The target is a DUF4440 domain-containing protein from Phyllobacteriaceae.

Target sequence: MRKETMSGFSEFMKIREAAAEAFTRGKTGEVVALSTSQEPASFFGPDGNILRGAAGVRSAYDEGGSQFGAGGDSRFEIVHAAEGGDIAYWAGVQEAVVEIGGRRVAMSLRVTELFRRENGEWKLVHRHADALRTDE

Starting nanobody, numbered sequentially along its chain: EVQLVESGGGLVQPGGSLRLSCVGSGRTIRIYTVGWYRQAPGQEPEFLARIITIFGTEYADSVKGRFTISRDLAKSTVYLQMDYLKPEDTAVYYCNALNPKAKEDAWGQGTQVTVSS

Computed backbone of the complex, before any changes:
Amino acid sequence: MRKETMSGFSEFMKIREAAAEAFTRGKTGEVVALSTSQEPASFFGPDGNILRGAAGVRSAYDEGGSQFGAGGDSRFEIVHAAEGGDIAYWAGVQEAVVEIGGRRVAMSLRVTELFRRENGEWKLVHRHADALRTDE
Amino acid sequence: EVQLVESGGGLVQPGGSLRLSCVGSGRTIRIYTVGWYRQAPGQEPEFLARIITIFGTEYADSVKGRFTISRDLAKSTVYLQMDYLKPEDTAVYYCNALNPKAKEDAWGQGTQVTVSS
């Protein structure tokens, strides 16, 4: 029998999405708490680089997101998602607005995130994101 | 002491390509929002492109499709690849890093790009 503390992965995704909203407003605590503290962990960012390691990824979310002003927003358009045992994922599009340097910047991102169940909680272990091209 | 140094400017023919480099500290290049502006004589400074921390990129409409911003974390460098250059791209190009903990951005010294036949 699986042990779940978050009412399944679908309910957890509401928490993940709320953390993304807070993150775009410069409130990093929820996404940092969702990010695993256990190896392995990784982040493939839209700049084409790879971050490896749970601590480095958590630090990047915290330090990076702290640069955003309070007026941002985010939503997920989930193309598909599933869970099996202690692994889950979603793939889709994230539409976000951030405030940085006195400017509001809209971003459309293609996103895949992988989660591992740790002590009954879903933790983010991998994010891959890049720019969605809207007018090739 | 700050720590953005541009290089790679020069003279290029219309239709040509040039890659600018901005070297900074590893922390600045990895975490901060880093970008490029330019200023031609008698004109206002113009935003061109930026990498938004580790999460995204933004381009000005005037250069979208021709300019590409990227970074190499191992070399602590942000690049601006400029393709299909036009005479109107002639300007001094500046690297900029936004530090949310400080009230002022860090700026490089600038590098001249001249596009002429």

Nothing was measured: all structures and effects on binding are computed predictions.

## Round 1: position 30

Changing the binder's Arg30 to Asn, in CDR1, was predicted to be tolerated. Arginine had only grazed target Leu51, Gly56 and Ala60, and asparagine made no lasting contact, so there was probably little to lose here. The starting design was kept.

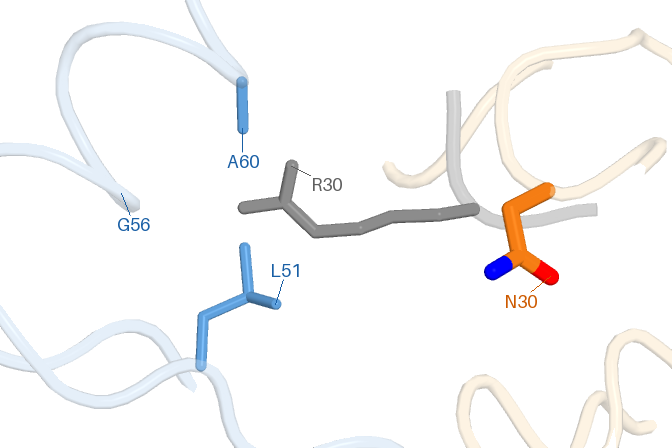
Arg30 to Asn near target Leu51, Gly56 and Ala60, with the old side chain gray, the new one orange and target residues blue. In every panel, a dashed line is a polar contact in that particular model; the text counts only contacts that most of the models share.

## Round 2: position 30

Arg30 to Lys left the modelled interaction about as strong as before. Lysine settled against target Leu51, but binder Ile31 and Thr33 lost backbone hydrogen bonds to target Gln67. Gains and losses may have cancelled, and the substitution was not retained.

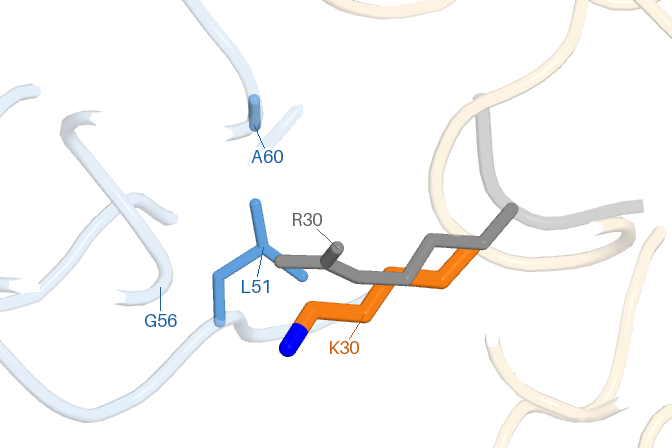
Arg30 to Lys beside target Leu51, Gly56 and Ala60.

## Round 3: position 32

Tyr32 to Arg, in CDR1, made no appreciable difference in silico. Both side chains merely brushed target Gln67, suggesting that the position contributed little in this pose. Tyrosine stayed.

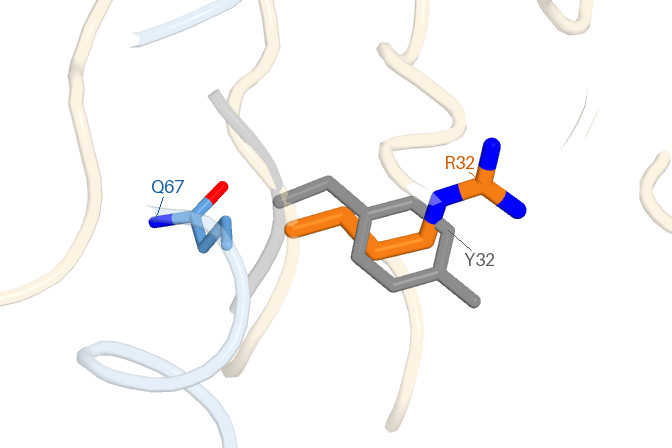
Tyr32 to Arg near target Gln67.

## Round 4: position 58

With Glu58 to Ala, in CDR2, the modelled interaction got weaker. Alanine still lay against target Val105 but could not reproduce glutamate's salt bridge to target Arg103. Losing a polar contact with nothing in return was the likely cost, and glutamate was kept.

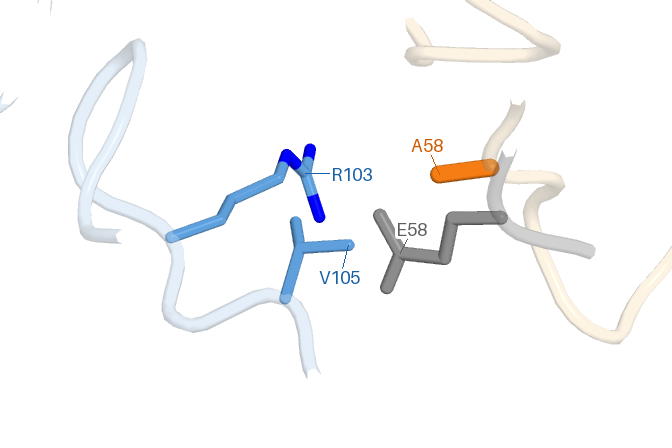
Glu58 to Ala with target Arg103 and Val105.

## Round 5: positions 52 and 55

Ile52 to Trp and Phe55 to Asp, both in CDR2, were together predicted to be severely damaging. Binder Ile52 had rested on target Phe68 and Val105, and Phe55 among target Phe23, Phe43, Tyr61 and Phe68. The variant could not be placed reliably, so its contacts were unknown. Burying a charge among aromatic rings is costly, and tryptophan may have been too bulky, but neither effect was isolated. Both were discarded.

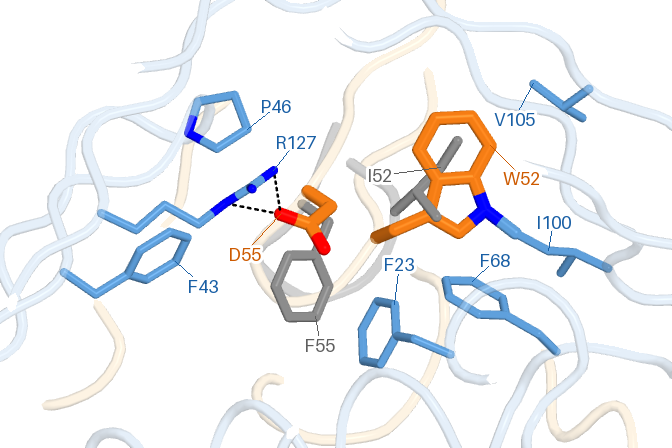
Ile52 to Trp and Phe55 to Asp, with target residues including Phe23, Phe43, Phe68 and Val105.

## Round 6: positions 50 and 53

The CDR2 pair Arg50 to Lys and Thr53 to Gly underperformed in silico and was dropped. Lysine, like arginine, held a positive charge near target Arg103. Threonine had fitted against target Gly64, Gln67 and Phe68, whereas glycine scarcely reached Gln67. That lost packing was a plausible cause, though lysine may have contributed.

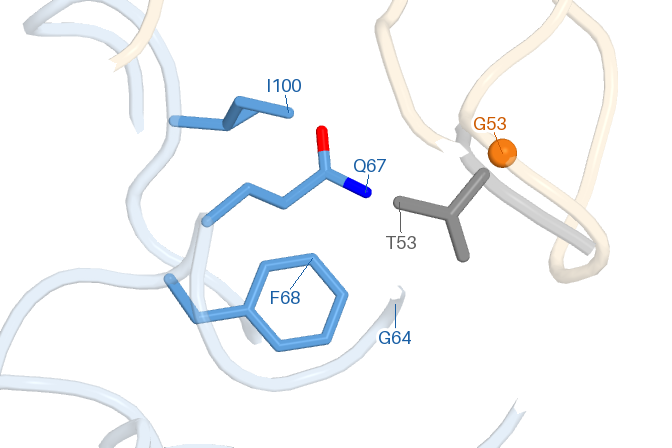
Thr53 to Gly with target Gly64, Gln67, Phe68 and Ile100.

## Round 7: position 58

Glu58 to Lys was predicted to be tolerated. The salt bridge to target Arg103 disappeared, but lysine kept contact with target Val105 and hydrogen-bonded to the backbone of target Ala106. Read alongside alanine in round 4, this suggested that another polar contact could stand in for the bridge. The starting design remained the best design so far.

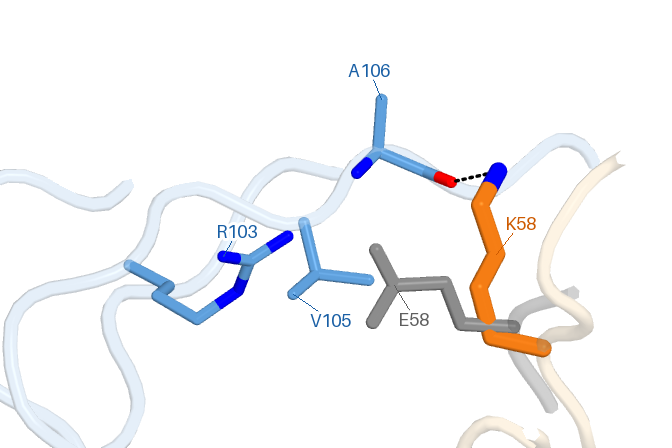
Glu58 to Lys with target Arg103, Val105 and Ala106.

## Round 8: positions 30 and 55

After Arg30 to Ser and Phe55 to Ala, the modelled interaction was essentially unchanged. Serine made no persistent contact, and alanine exchanged the target's aromatic cluster for its Met107. The contacts did not explain why so much lost packing cost so little, but the ring appeared dispensable. Neither substitution was adopted in this round.

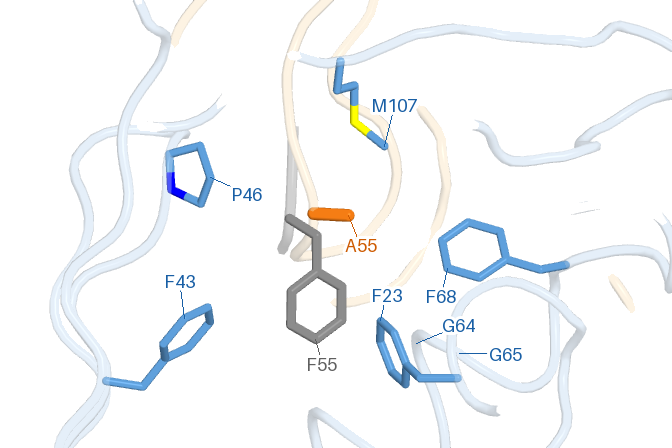
Phe55 to Ala with target residues including Phe23, Phe43, Phe68 and Met107.

## Round 9: positions 53 and 56

Thr53 to Gly with Gly56 to Tyr, in CDR2, made the modelled interface deteriorate. Binder Gly56 had skimmed target Pro46 and Met107, and tyrosine packed against target Val105 and Met107. Glycine at 53 again gave up threonine's packing. Both variants carrying it had now fared worse, which cast suspicion on it without isolating it. The pair was set aside.

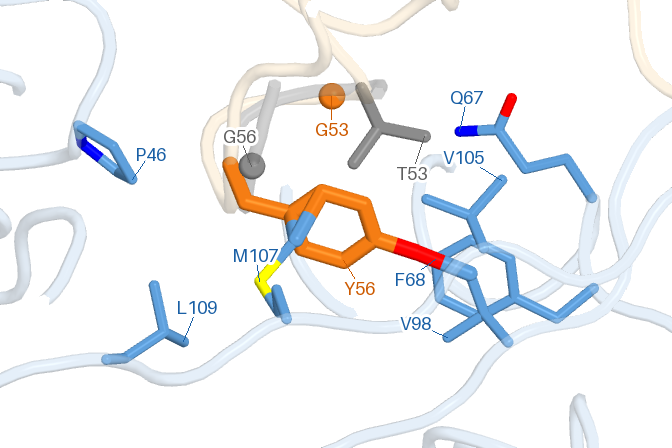
Thr53 to Gly and Gly56 to Tyr, with target residues including Gln67, Phe68, Val105 and Met107.

## Round 10: position 31

Ile31 to Thr, in CDR1, was predicted to be advantageous. The smaller, polar threonine let go of target Ala60 while keeping the packing on target Glu63 and the backbone hydrogen bond to target Gln67. Elsewhere, binder Phe55 gained target Thr24, Gln94 and Leu109, and binder Thr33 lost its hydrogen bonds to Gln67. The benefit may therefore have come from a shift in pose. This became the best design so far.

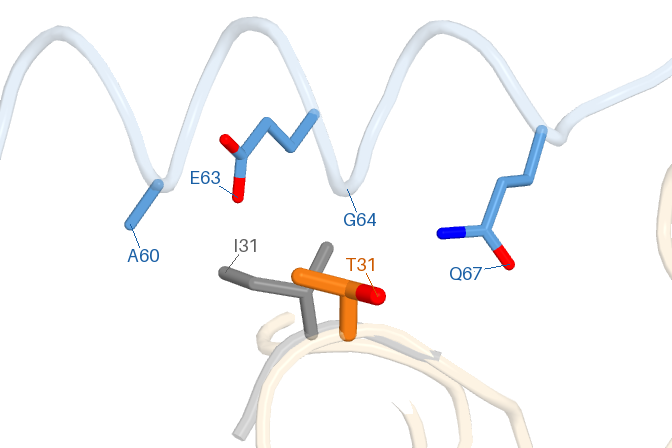
Ile31 to Thr with target Ala60, Glu63, Gly64 and Gln67.

## Round 11: positions 58 and 99

With Glu58 to Asp and, in CDR3, Asn99 to Leu, the modelled interaction got stronger. The shorter aspartate preserved the salt bridge to target Arg103 and the contact with target Val105, and also packed against Arg103. Neither residue at binder position 99 touched the target consistently. Aspartate offered the more visible explanation, but leucine could have acted through the loop's shape. Both were carried forward.

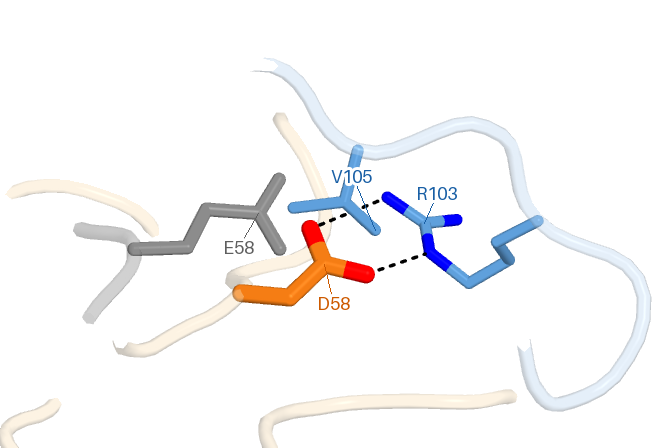
Glu58 to Asp with target Arg103 and Val105.

## Round 12: position 31

The reversion Thr31 to Ile performed about as well in silico as the best design so far. Threonine by now only grazed target Glu63, while isoleucine leaned on target Ala60 and Glu63. Threonine stayed, although its earlier advantage seemed to depend on the surrounding sequence.

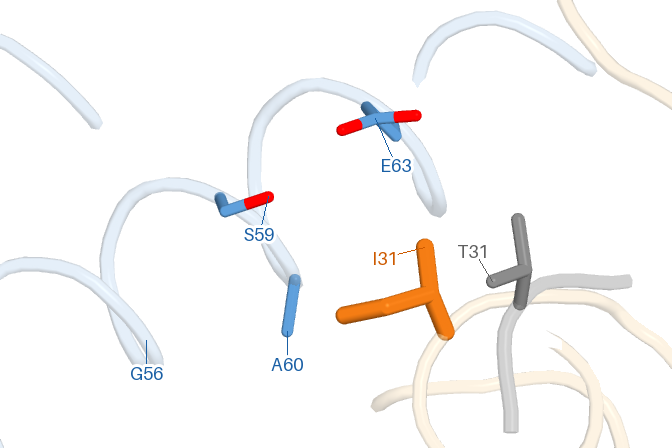
Thr31 to Ile with target Gly56, Ser59, Ala60 and Glu63.

## Round 13: positions 30 and 55

Arg30 to Ser combined with Phe55 to Ile improved the modelled interface. Serine, like arginine, made only glancing contact. Phenylalanine had come to lie against target Phe68, Ala96, Val98, Val105 and Met107, and isoleucine retained Phe68, Val98 and Met107. Meanwhile, binder Tyr32 gained packing and a hydrogen bond with target Glu63. A smaller hydrophobic residue may have let the loops settle better, but the credit belonged to the pair, and both were kept.

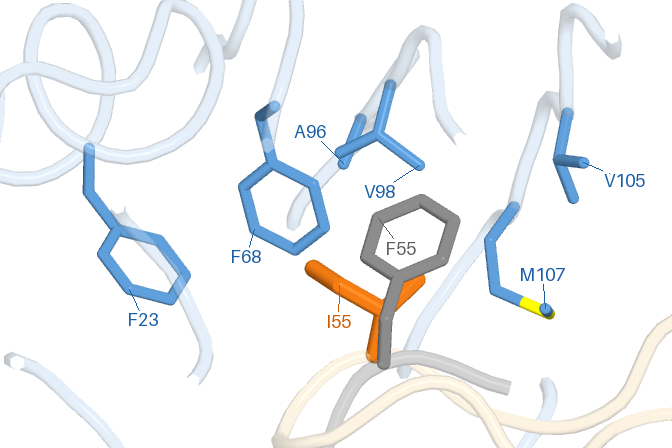
Phe55 to Ile with target residues including Phe68, Val98 and Met107.

## Round 14: position 50

Arg50 to Phe was predicted to be damaging. Phenylalanine removed the positive charge near target Arg103 and packed against target Ile100 and Gly101. However, binder Ile52 and Ile55 lost target Val98, and binder Tyr32 lost its hydrogen bond to target Glu63. An attractive local change apparently disturbed more useful contacts, so arginine remained.

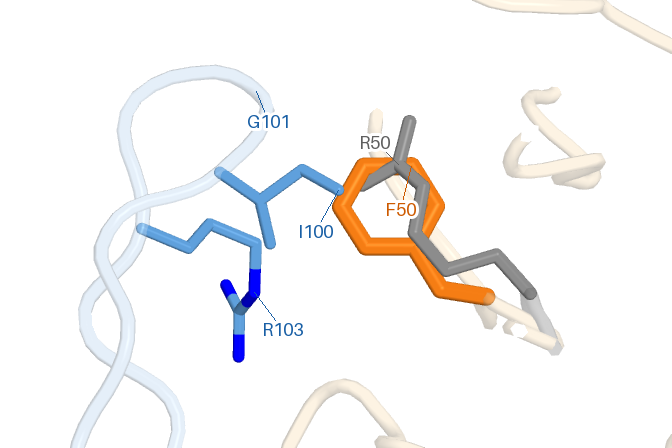
Arg50 to Phe with target Ile100, Gly101 and Arg103.

## Round 15: positions 32 and 55

Tyr32 to Asn with Ile55 to Arg made the modelled interaction much weaker. Asparagine lost tyrosine's hold on target Glu63 and hardly reached target Gln67. Arginine lay against target Phe23, Phe68 and Met107, bringing its charge into a hydrophobic patch and close to the target's positive Arg127. Either change could have hurt, and neither was kept.

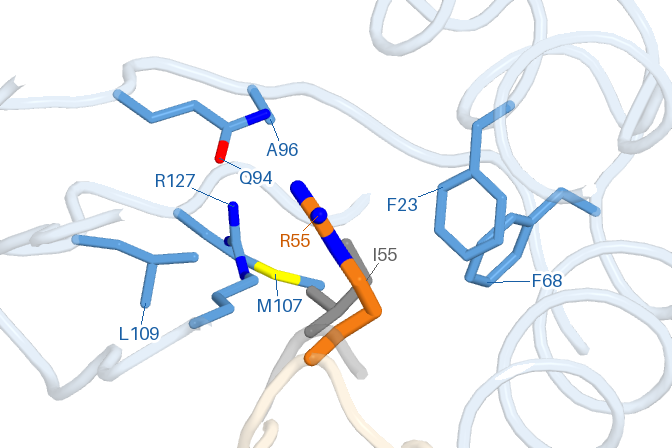
Ile55 to Arg with target residues including Phe23, Phe68, Met107 and Arg127.

## Round 16: position 28

Thr28 to Val, in CDR1, outperformed the best design so far in silico and was retained. It replaced a hydroxyl with a methyl group, but neither residue made stable contact with the target, so the contacts left the gain unexplained.

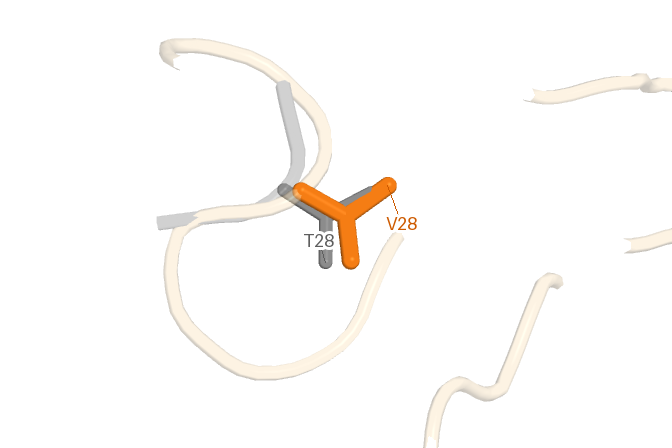
Thr28 to Val, with no target residue near enough to draw.

## The resulting design

The overall best design carried Thr28 to Val, Arg30 to Ser, Ile31 to Thr, Phe55 to Ile, Glu58 to Asp and Asn99 to Leu. It far outperformed the starting nanobody in silico, and its interface was predicted with confidence.

Final sequence: EVQLVESGGGLVQPGGSLRLSCVGSGRVISTYTVGWYRQAPGQEPEFLARIITIIGTDYADSVKGRFTISRDLAKSTVYLQMDYLKPEDTAVYYCNALLPKAKEDAWGQGTQVTVSS

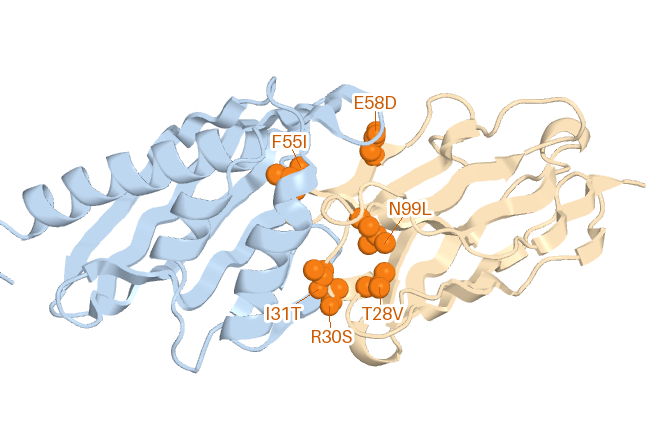
The whole final complex, with the target pale blue, the binder pale orange and side chains that differ from the start as orange spheres.

## What this target wants from a binder

The predictions favor a hydrophobic CDR2 at the centre of the interface. Binder Ile52 and Ile55 covered target Phe68 and Val98, while binder Ile54 met target Phe23, Phe43 and Tyr61. Position 55 appears to suit a nonpolar side chain that need not be aromatic, and position 53 one that can pack, such as threonine.

Around that centre, the predictions favor polar partners. Binder Arg27, Thr31 and Tyr32 engaged the target helix at Glu63, and binder Asp58 paired with target Arg103, although lysine with a different polar contact was tolerated at 58. The binder's Arg71 bridged to target Asp47 and its Leu98 rested on target Ile100, but neither was varied.

The predictions argue against alanine at binder position 58 and phenylalanine at 50. They also discourage either charge at 55, glycine at 53, tryptophan at 52 and asparagine at 32, though each of these was tried only alongside another substitution.